# Editing a minibinder against a Ruegeria CENP-V/GFA protein

The starting design is an 80-residue minibinder that rests two helices and a loop against a CENP-V/GFA domain-containing protein from Ruegeria, possibly shown here as a single domain.

Target: MKKIQGGCYCGAVRYQIATPPVWSGHCHCRSCQMALGGAFATWAKVAAEDFAVIKGEIQHIEKTSGIRRGFCRDCGTTLTYAALNEVEGQDWSADAWFSAVTLDDPSIAQPKAHIFVSHQQPWIKLDDGLPTFPEF

Starting design: GLSEEERRRARRRAKQRQLYELIRQLFQMQDEGADFDAEDFAKLLRMVMGVGSSKQSEEELDELIELAQSMIEKLKAKNQ

Here is the predicted structure of the unmutated complex.
């Protein structure tokens, strides 16, 4: 039985997902850019009960505007991301959002779209053929 | 036995898991080159962002399941 696993850069935190991601996508919002120190973030989604930490524990920080970011306290890898309140009438807190590139095999999380491209850094050129959404 | 609220919650969760599977199937079809029109893809995106919400009623989930199944049928017919 193959297990779908991932973890932080240093190996102190490991997780398992019970199903392939239901979604993977590229978020260009400023919050993601600033939180990760990158041009955009790639998030994958599974049902909350399908995501489990199996080694170590995720450190959380909640001081940013209703956002709970999970990371490894030893190496700083961002692992999870959650909006703590409803955003535009949707309850984003009911599922697990995690960094797709932290999967041992990231290819199972093929991105499906770019969202918040109205905040895309101007030095990024998108040419992968994926749908784009200015906001979301 | 289970209260009515507990039974309703269980039915709702079962429908949410069905919807997860249909959404996953739709994105698999996208990966394989299925041609979504822009309106249908926007609906699919909204569906995936809202799935798992504790505020979705059974009736809303039934409508979303029908929509997802209809999208699958439409894409299969289009790619014949």
């Amino acid at each position: 039985m193959k297990k779908i696993q991932g973890g932080c850069y240093c190996g102190a935190v490991r997780y398992q997902i019970a199903t392939p991601p239901v979604w993977s996508g590229h978020c260009h919002c400023r919050s993601c850019q600033m939180a990760l120190g990158g041009a955009f973030a790639t998030w994958a989604k599974v049902a909350a009960e399908d995501f489990a930490v199996i080694k170590g524990e995720i450190q959380h920080i909640e001081k940013t505007s209703g956002i709970r970011r999970g990371f490894c306290r030893d190496c700083g890898t961002t692992l999870t991301y959650a909006a703590l309140n409803e955003v535009e009438g949707q309850d984003w807190s009911a599922d697990a959002w995690f960094s797709a590139v932290t999967l041992d095999d990231p290819s199972i999380a093929q991105p499906k779209a770019h969202i918040f491209v109205s905040h895309q850094q101007p030095w990024i050129k998108l040419d992968d053929g994926l749908p784009t959404f200015p906001e979301f | 036995g289970l209260s009515e609220e507990e039974r309703r919650r269980a039915r709702r969760r079962a429908k949410q898991r069905q919807l997860y599977e249909l959404i996953r199937q739709l994105f698999q079809m996208q990966d394989e080159g299925a041609d979504f029109d822009a309106e249908d893809f926007a609906k699919l995106l909204r569906m995936v962002m809202g799935v798992g919400s504790s505020k979705q009623s059974e009736e809303e989930l039934d409508e979303l399941i029908e929509l997802a199944q209809s999208m699958i049928e439409k894409l299969k017919a289009k790619n014949q």

The binder's first helix lies across the target's Val22 and Trp23, with salt bridges to its Glu49, Asp50 and Lys112. The second helix meets the target's aromatic Trp23, Trp97, Phe133 and Phe136. All structures and outcomes here are computed, and none has been confirmed by experiment. Each trial edits the binder and is compared with the best design so far.

## Trial 1: methionine in place of Tyr20 and Arg24

Tyr20 packs against the target's Val22 and Ala47 and hydrogen-bonds to its Asp95, while Arg24 hydrogen-bonds to the target's Thr19 and Pro20 backbone. What happens with methionine at both positions?

Prediction: The variant falls far behind, with no reliable placement on the target. Methionine cannot replace those hydrogen bonds, a plausible cost at either position.

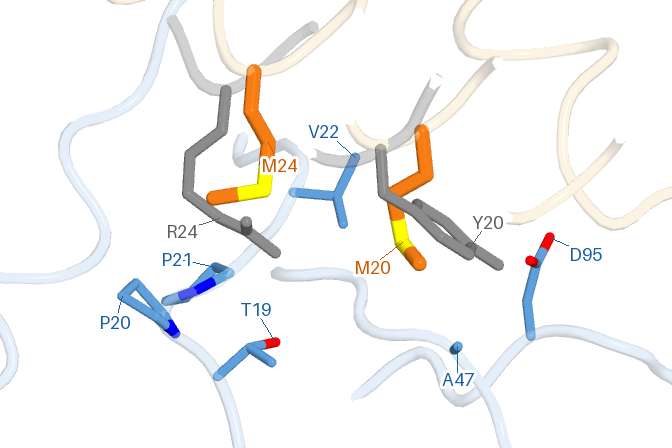
Methionines at 20 and 24 near the target's Thr19, Val22 and Asp95, with old side chains gray, new ones orange and target residues blue. Only one of the repeated predictions is pictured each time, with dashes for its possible hydrogen bonds; some don't hold up in repeat predictions, and the text doesn't count them.

## Trial 2: arginine in place of Asp31, isoleucine in place of Leu45

Asp31 forms a salt bridge with the target's Lys112, and Leu45 nestles against the target's Trp23, Phe133 and Phe136. How do arginine and isoleucine fare?

Prediction: Binding is predicted to be much weaker, and the pose is uncertain. Arginine may repel the lysine, and isoleucine's earlier branch may fit the rings poorly.

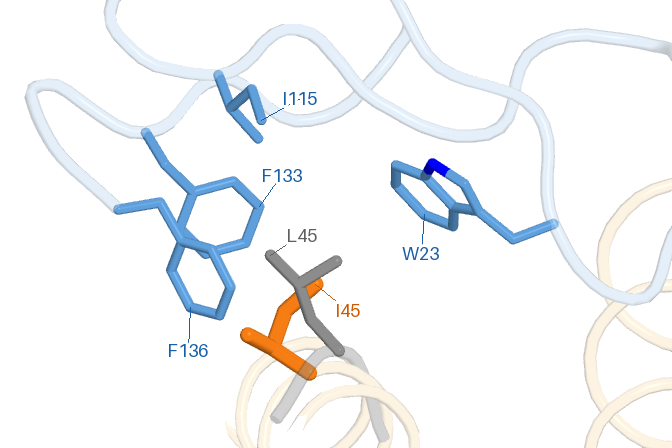
Isoleucine at 45, overlaid on the earlier pose, near the target's Trp23, Phe133 and Phe136.

## Trial 3: alanine in place of Gln30

Gln30 lies against the target's Lys112 and hydrogen-bonds to its backbone. What does shortening it to alanine do?

Prediction: The design comes out behind. Ala30 makes no lasting contact, probably for lack of reach, and the binder's Phe41 loses touch with the target's Ala113.

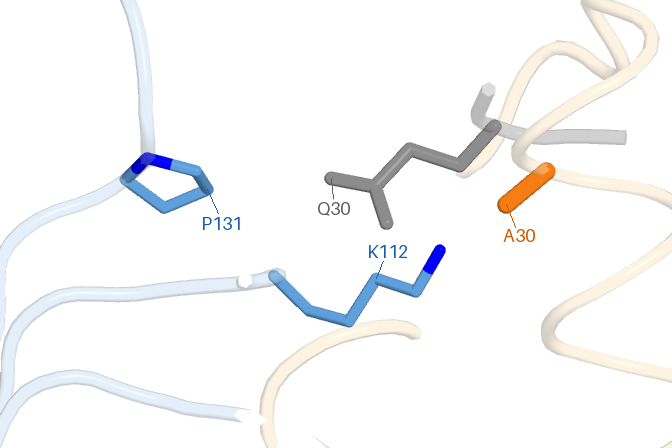
Alanine at 30 with the target's Lys112 and Pro131.

## Trial 4: threonine in place of Ile23

Ile23 rests on the target's Val22. What follows from a smaller, more polar threonine?

Prediction: The variant is predicted to bind more weakly. Thr23 still meets the valine, but the binder's Gln30, Phe41 and Leu45 each lose a contact, suggesting that isoleucine helps seat both helices.

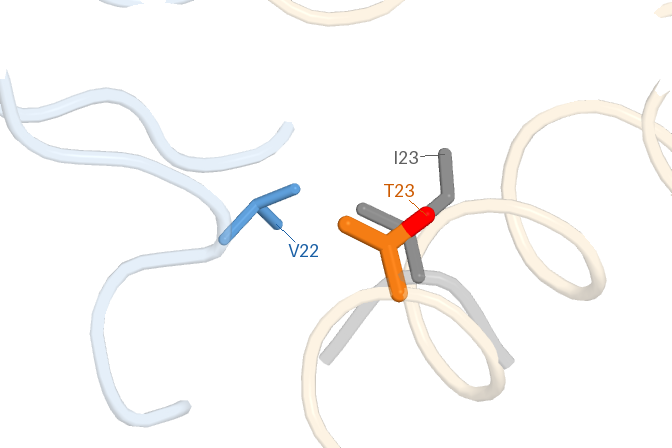
Threonine at 23 beside the target's Val22.

## Trial 5: alanine in place of Gln30, leucine in place of Val48

Gln30 holds the target's Lys112, while Val48 touches the target's Trp23 and makes a backbone hydrogen bond to its Lys45. What if alanine and leucine come in together?

Prediction: The pair lands far behind, without a dependable pose. Alanine alone cost less, so leucine probably adds a penalty, perhaps through crowding.

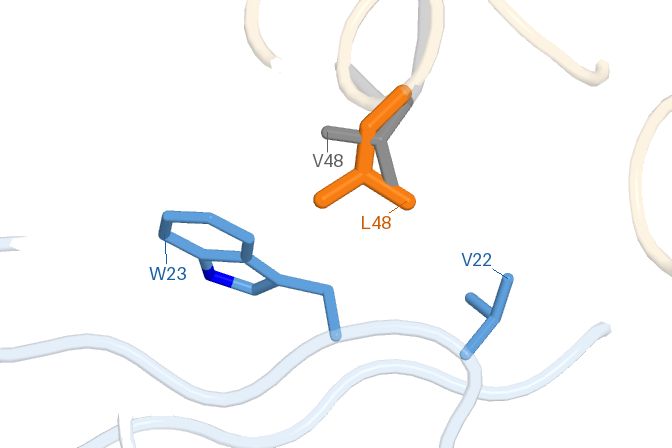
Leucine at 48, overlaid on the earlier pose, near the target's Val22 and Trp23.

## Trial 6: tryptophan in place of Phe27

Phe27 packs against the target's Trp23 and Lys112. How does a larger ring do?

Prediction: The designs come out about level, and phenylalanine stays. Trp27 keeps both contacts and hydrogen-bonds to the target's Val22 backbone, a gain possibly offset by the binder's Gln30 losing its hydrogen bond.

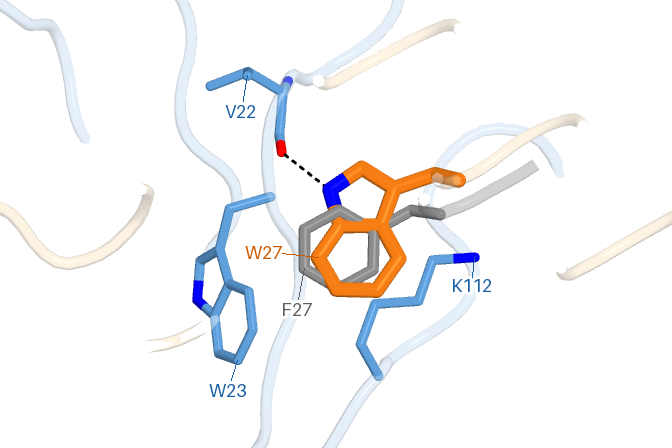
Tryptophan at 27 with the target's Val22, Trp23 and Lys112.

## Trial 7: glutamine in place of Phe41, threonine in place of Ser53

Phe41 covers the target's Ala113, Pro131 and Phe133, while the loop's Ser53 grazes the target's Asp91. What do glutamine and threonine change?

Prediction: Predicted binding is essentially unchanged, and neither edit is kept. Gln41 retains only the proline contact, and Thr53 brushes the target's Trp92, Ala94 and Asp95. New packing by the binder's Tyr20 and Leu45 may compensate.

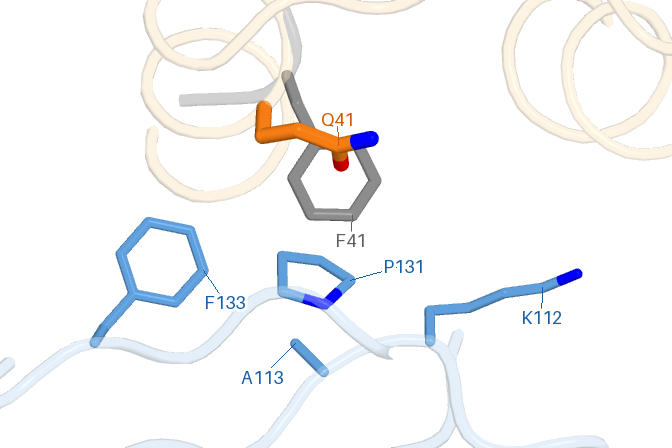
Glutamine at 41 with the target's Ala113, Pro131 and Phe133.

## Trial 8: lysine in place of Phe27, aspartate in place of Ser54

Phe27 meets the target's Trp23 and Lys112, and Ser54 lightly touches the target's Asp91. What happens when both become charged?

Prediction: The variant trails by a wide margin and cannot be placed reliably. Each edit puts like charges near each other, and lysine also removes a ring, so either could be responsible.

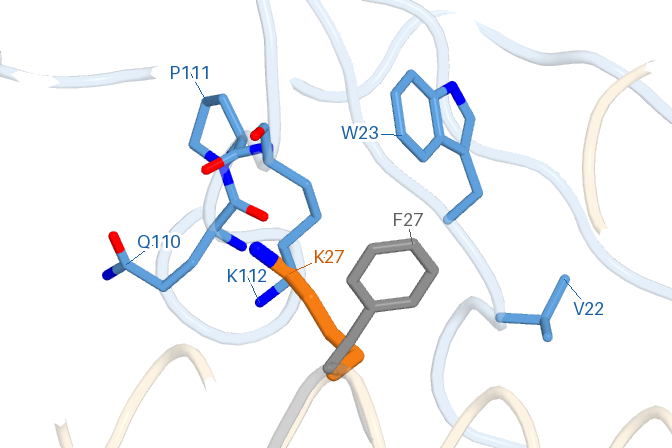
Lysine at 27, overlaid on the earlier pose, near the target's Trp23 and Lys112.

## Trial 9: lysine in place of Tyr20

Tyr20 lies on the target's Val22 and Ala47 and bonds to its Asp95. How does lysine compare?

Prediction: Much weaker binding is expected, with no trustworthy pose. Despite nearby acidic groups, the site seems to want tyrosine's ring and hydroxyl, consistent with the methionine trial.

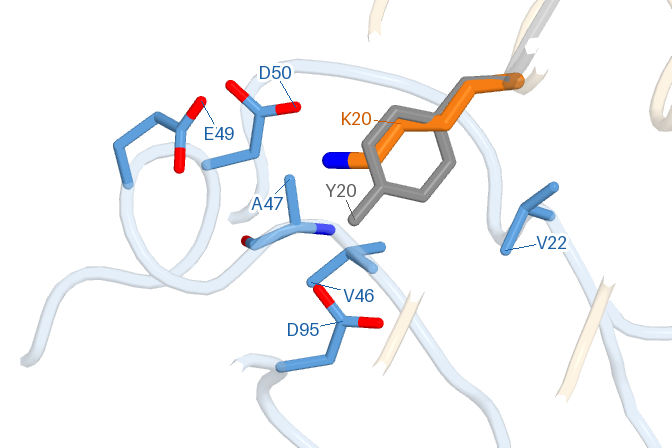
Lysine at 20, overlaid on the earlier pose, near the target's Val22, Ala47 and Asp95.

## Trial 10: asparagine in place of Ser53, glycine in place of Ser54

Both serines skim the target's Asp91. What do asparagine and glycine do in this loop?

Prediction: The pair comes out ahead, and both edits carry forward. Asn53 grazes the target's Ala94, and Gly54 its Trp92, Ser93 and Ala94. Such faint contacts explain little, though both residues tolerate unusual backbone angles and may ease the loop's fit.

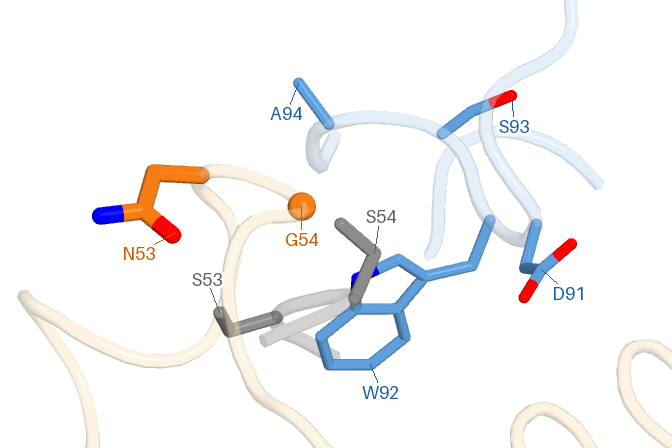
Asparagine at 53 and glycine at 54 beside the target's Asp91 through Ala94.

## Trial 11: tryptophan in place of Met49, leucine in place of Gln56

Met49 sits among the target's Trp23, Trp97 and Phe136, while Gln56 has no stable contact. How do tryptophan and leucine fare?

Prediction: The variant is predicted to bind far more weakly. Trp49 trades the target's Trp23 for its Ile115, the binder's Arg46 leaves the target's Phe136, and Leu56 stays unengaged. A rigid ring may fit worse than flexible methionine, though neither edit is tested alone.

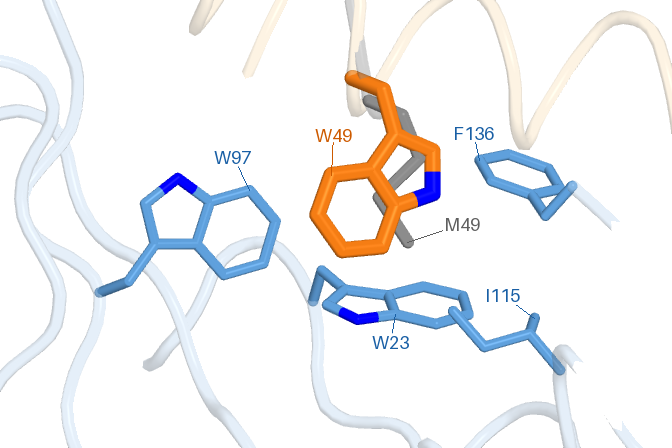
Tryptophan at 49 among the target's Trp23, Trp97, Ile115 and Phe136.

## Trial 12: tyrosine in place of Phe41, aspartate in place of Gly54

Phe41 contacts the target's Ala113, Pro131 and Phe133, and Gly54 skims the target's Trp92 through Ala94. What do tyrosine and aspartate bring?

Prediction: This design comes out behind. Tyr41 gives up the alanine contact but hydrogen-bonds to the target's Lys112 backbone, while Asp54 brushes only the target's Ala94. Losing glycine's flexibility may contribute.

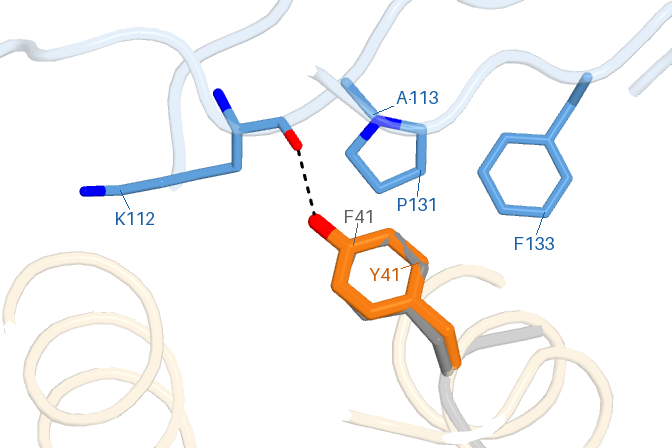
Tyrosine at 41 with the target's Lys112, Pro131 and Phe133.

## Trial 13: lysine in place of Arg12

Arg12 has no lasting contact with the target. Does exchanging it for lysine matter?

Prediction: The variant is predicted to bind more tightly and becomes the best design so far. Lys12 forms a salt bridge with the target's Asp91 and lies against its Trp92, which the binder's Arg13 now also touches. Since the charge is unchanged, lysine's slimmer tip probably fits better.

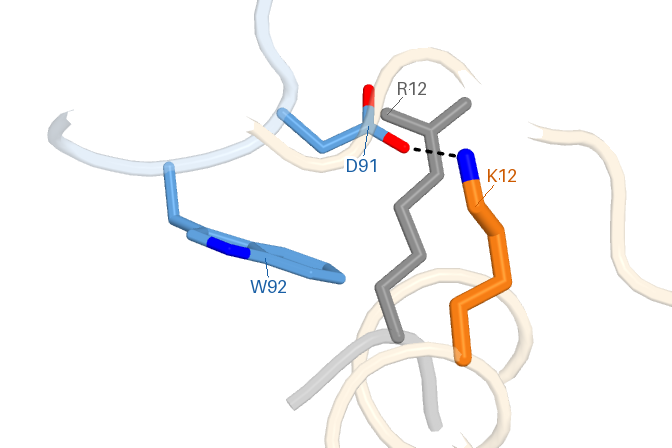
Lysine at 12 with the target's Asp91 and Trp92.

## Trial 14: tyrosine in place of Phe27

Phe27 rests against the target's Trp23 and Lys112. What does an added hydroxyl do?

Prediction: Modelled binding weakens. Tyr27 keeps both contacts and hydrogen-bonds to the tryptophan, but the binder's Arg9, Gln30 and Asp31 each lose an interaction. Accommodating the hydroxyl may shift the helix.

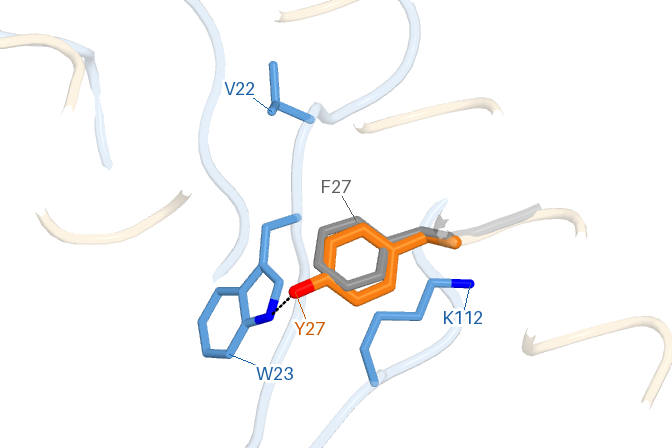
Tyrosine at 27 with the target's Val22, Trp23 and Lys112.

## Trial 15: arginine in place of Gln30, leucine in place of Val48

Gln30 bonds to the target's Lys112 backbone, and Val48 meets the target's Trp23 and Lys45. How does this pairing of arginine and leucine do?

Prediction: It finishes far behind. Arg30 only grazes the target's Pro131, perhaps repelled by the lysine. Leu48 adds packing against the target's Val22 and Lys45, but its bulk may displace the binder, whose Arg9 and Arg13 lose the target's Asp91 and Trp92, respectively.

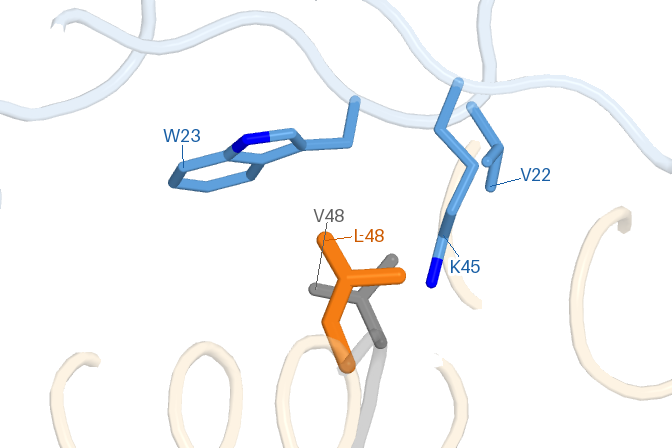
Leucine at 48 with the target's Val22, Trp23 and Lys45.

## Trial 16: histidine in place of Gly52

Gly52 makes a backbone-to-backbone hydrogen bond with the target's Asp95. What happens when it becomes histidine?

Prediction: Predicted binding drops sharply. His52 instead packs against and hydrogen-bonds to the target's Glu86, and the binder's Arg9 loses the target's Asp91. The loop's close approach probably depends on glycine.

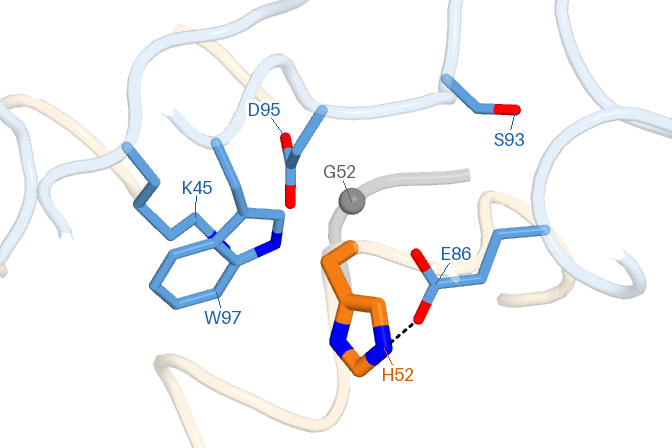
Histidine at 52 with the target's Glu86, Asp95 and Trp97.

## Trial 17: leucine in place of Lys12, aspartate in place of Arg46

Lys12 engages the target's Asp91 and Trp92, and Arg46 lies on the target's Phe136. What follows from leucine and aspartate?

Prediction: The variant comes out far behind. Leu12 touches both partners without a salt bridge, Asp46 scarcely reaches the ring, and the binder's Gly52 loses its backbone bond. Losing either positive charge could hurt against this acidic surface.

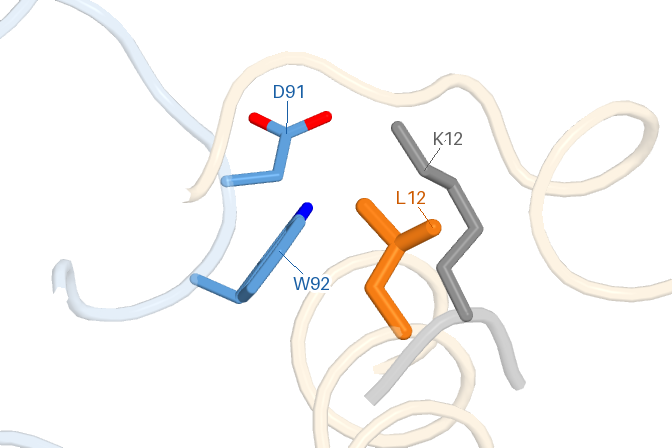
Leucine at 12 with the target's Asp91 and Trp92.

## What this target wants from a binder

The overall best design carries Lys12, Asn53 and Gly54. It is predicted to bind far more tightly than the start, with a confidently modelled interface.

Final design: GLSEEERRRARKRAKQRQLYELIRQLFQMQDEGADFDAEDFAKLLRMVMGVGNGKQSEEELDELIELAQSMIEKLKAKNQ

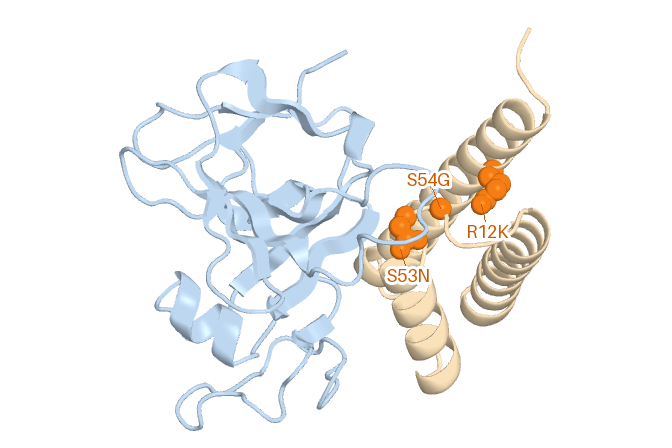
The final complex, with the target pale blue, the binder pale orange and changed side chains as orange spheres.

The predictions favor a binder with tyrosine at 20, hydrophobic isoleucine at 23 and phenylalanine or tryptophan at 27 along the target's Val22 and Trp23. Binder residues Leu45, Val48 and Met49 fill the aromatic patch, though their replacements were only tried in pairs. Position 41 appears more forgiving.

Around this core, the modelled binder offers Arg9 and Lys12 to the target's Asp91, Arg13 and Arg17 to its Glu49, and Gln30 and Asp31 to its Lys112. In the binder's loop, the predictions favor glycine at 52 and the Asn53–Gly54 pair. They argue against positive charge facing the target's Lys112, extra bulk at binder positions 48, 49 and 52, and a new hydrogen bond gained at the expense of existing contacts.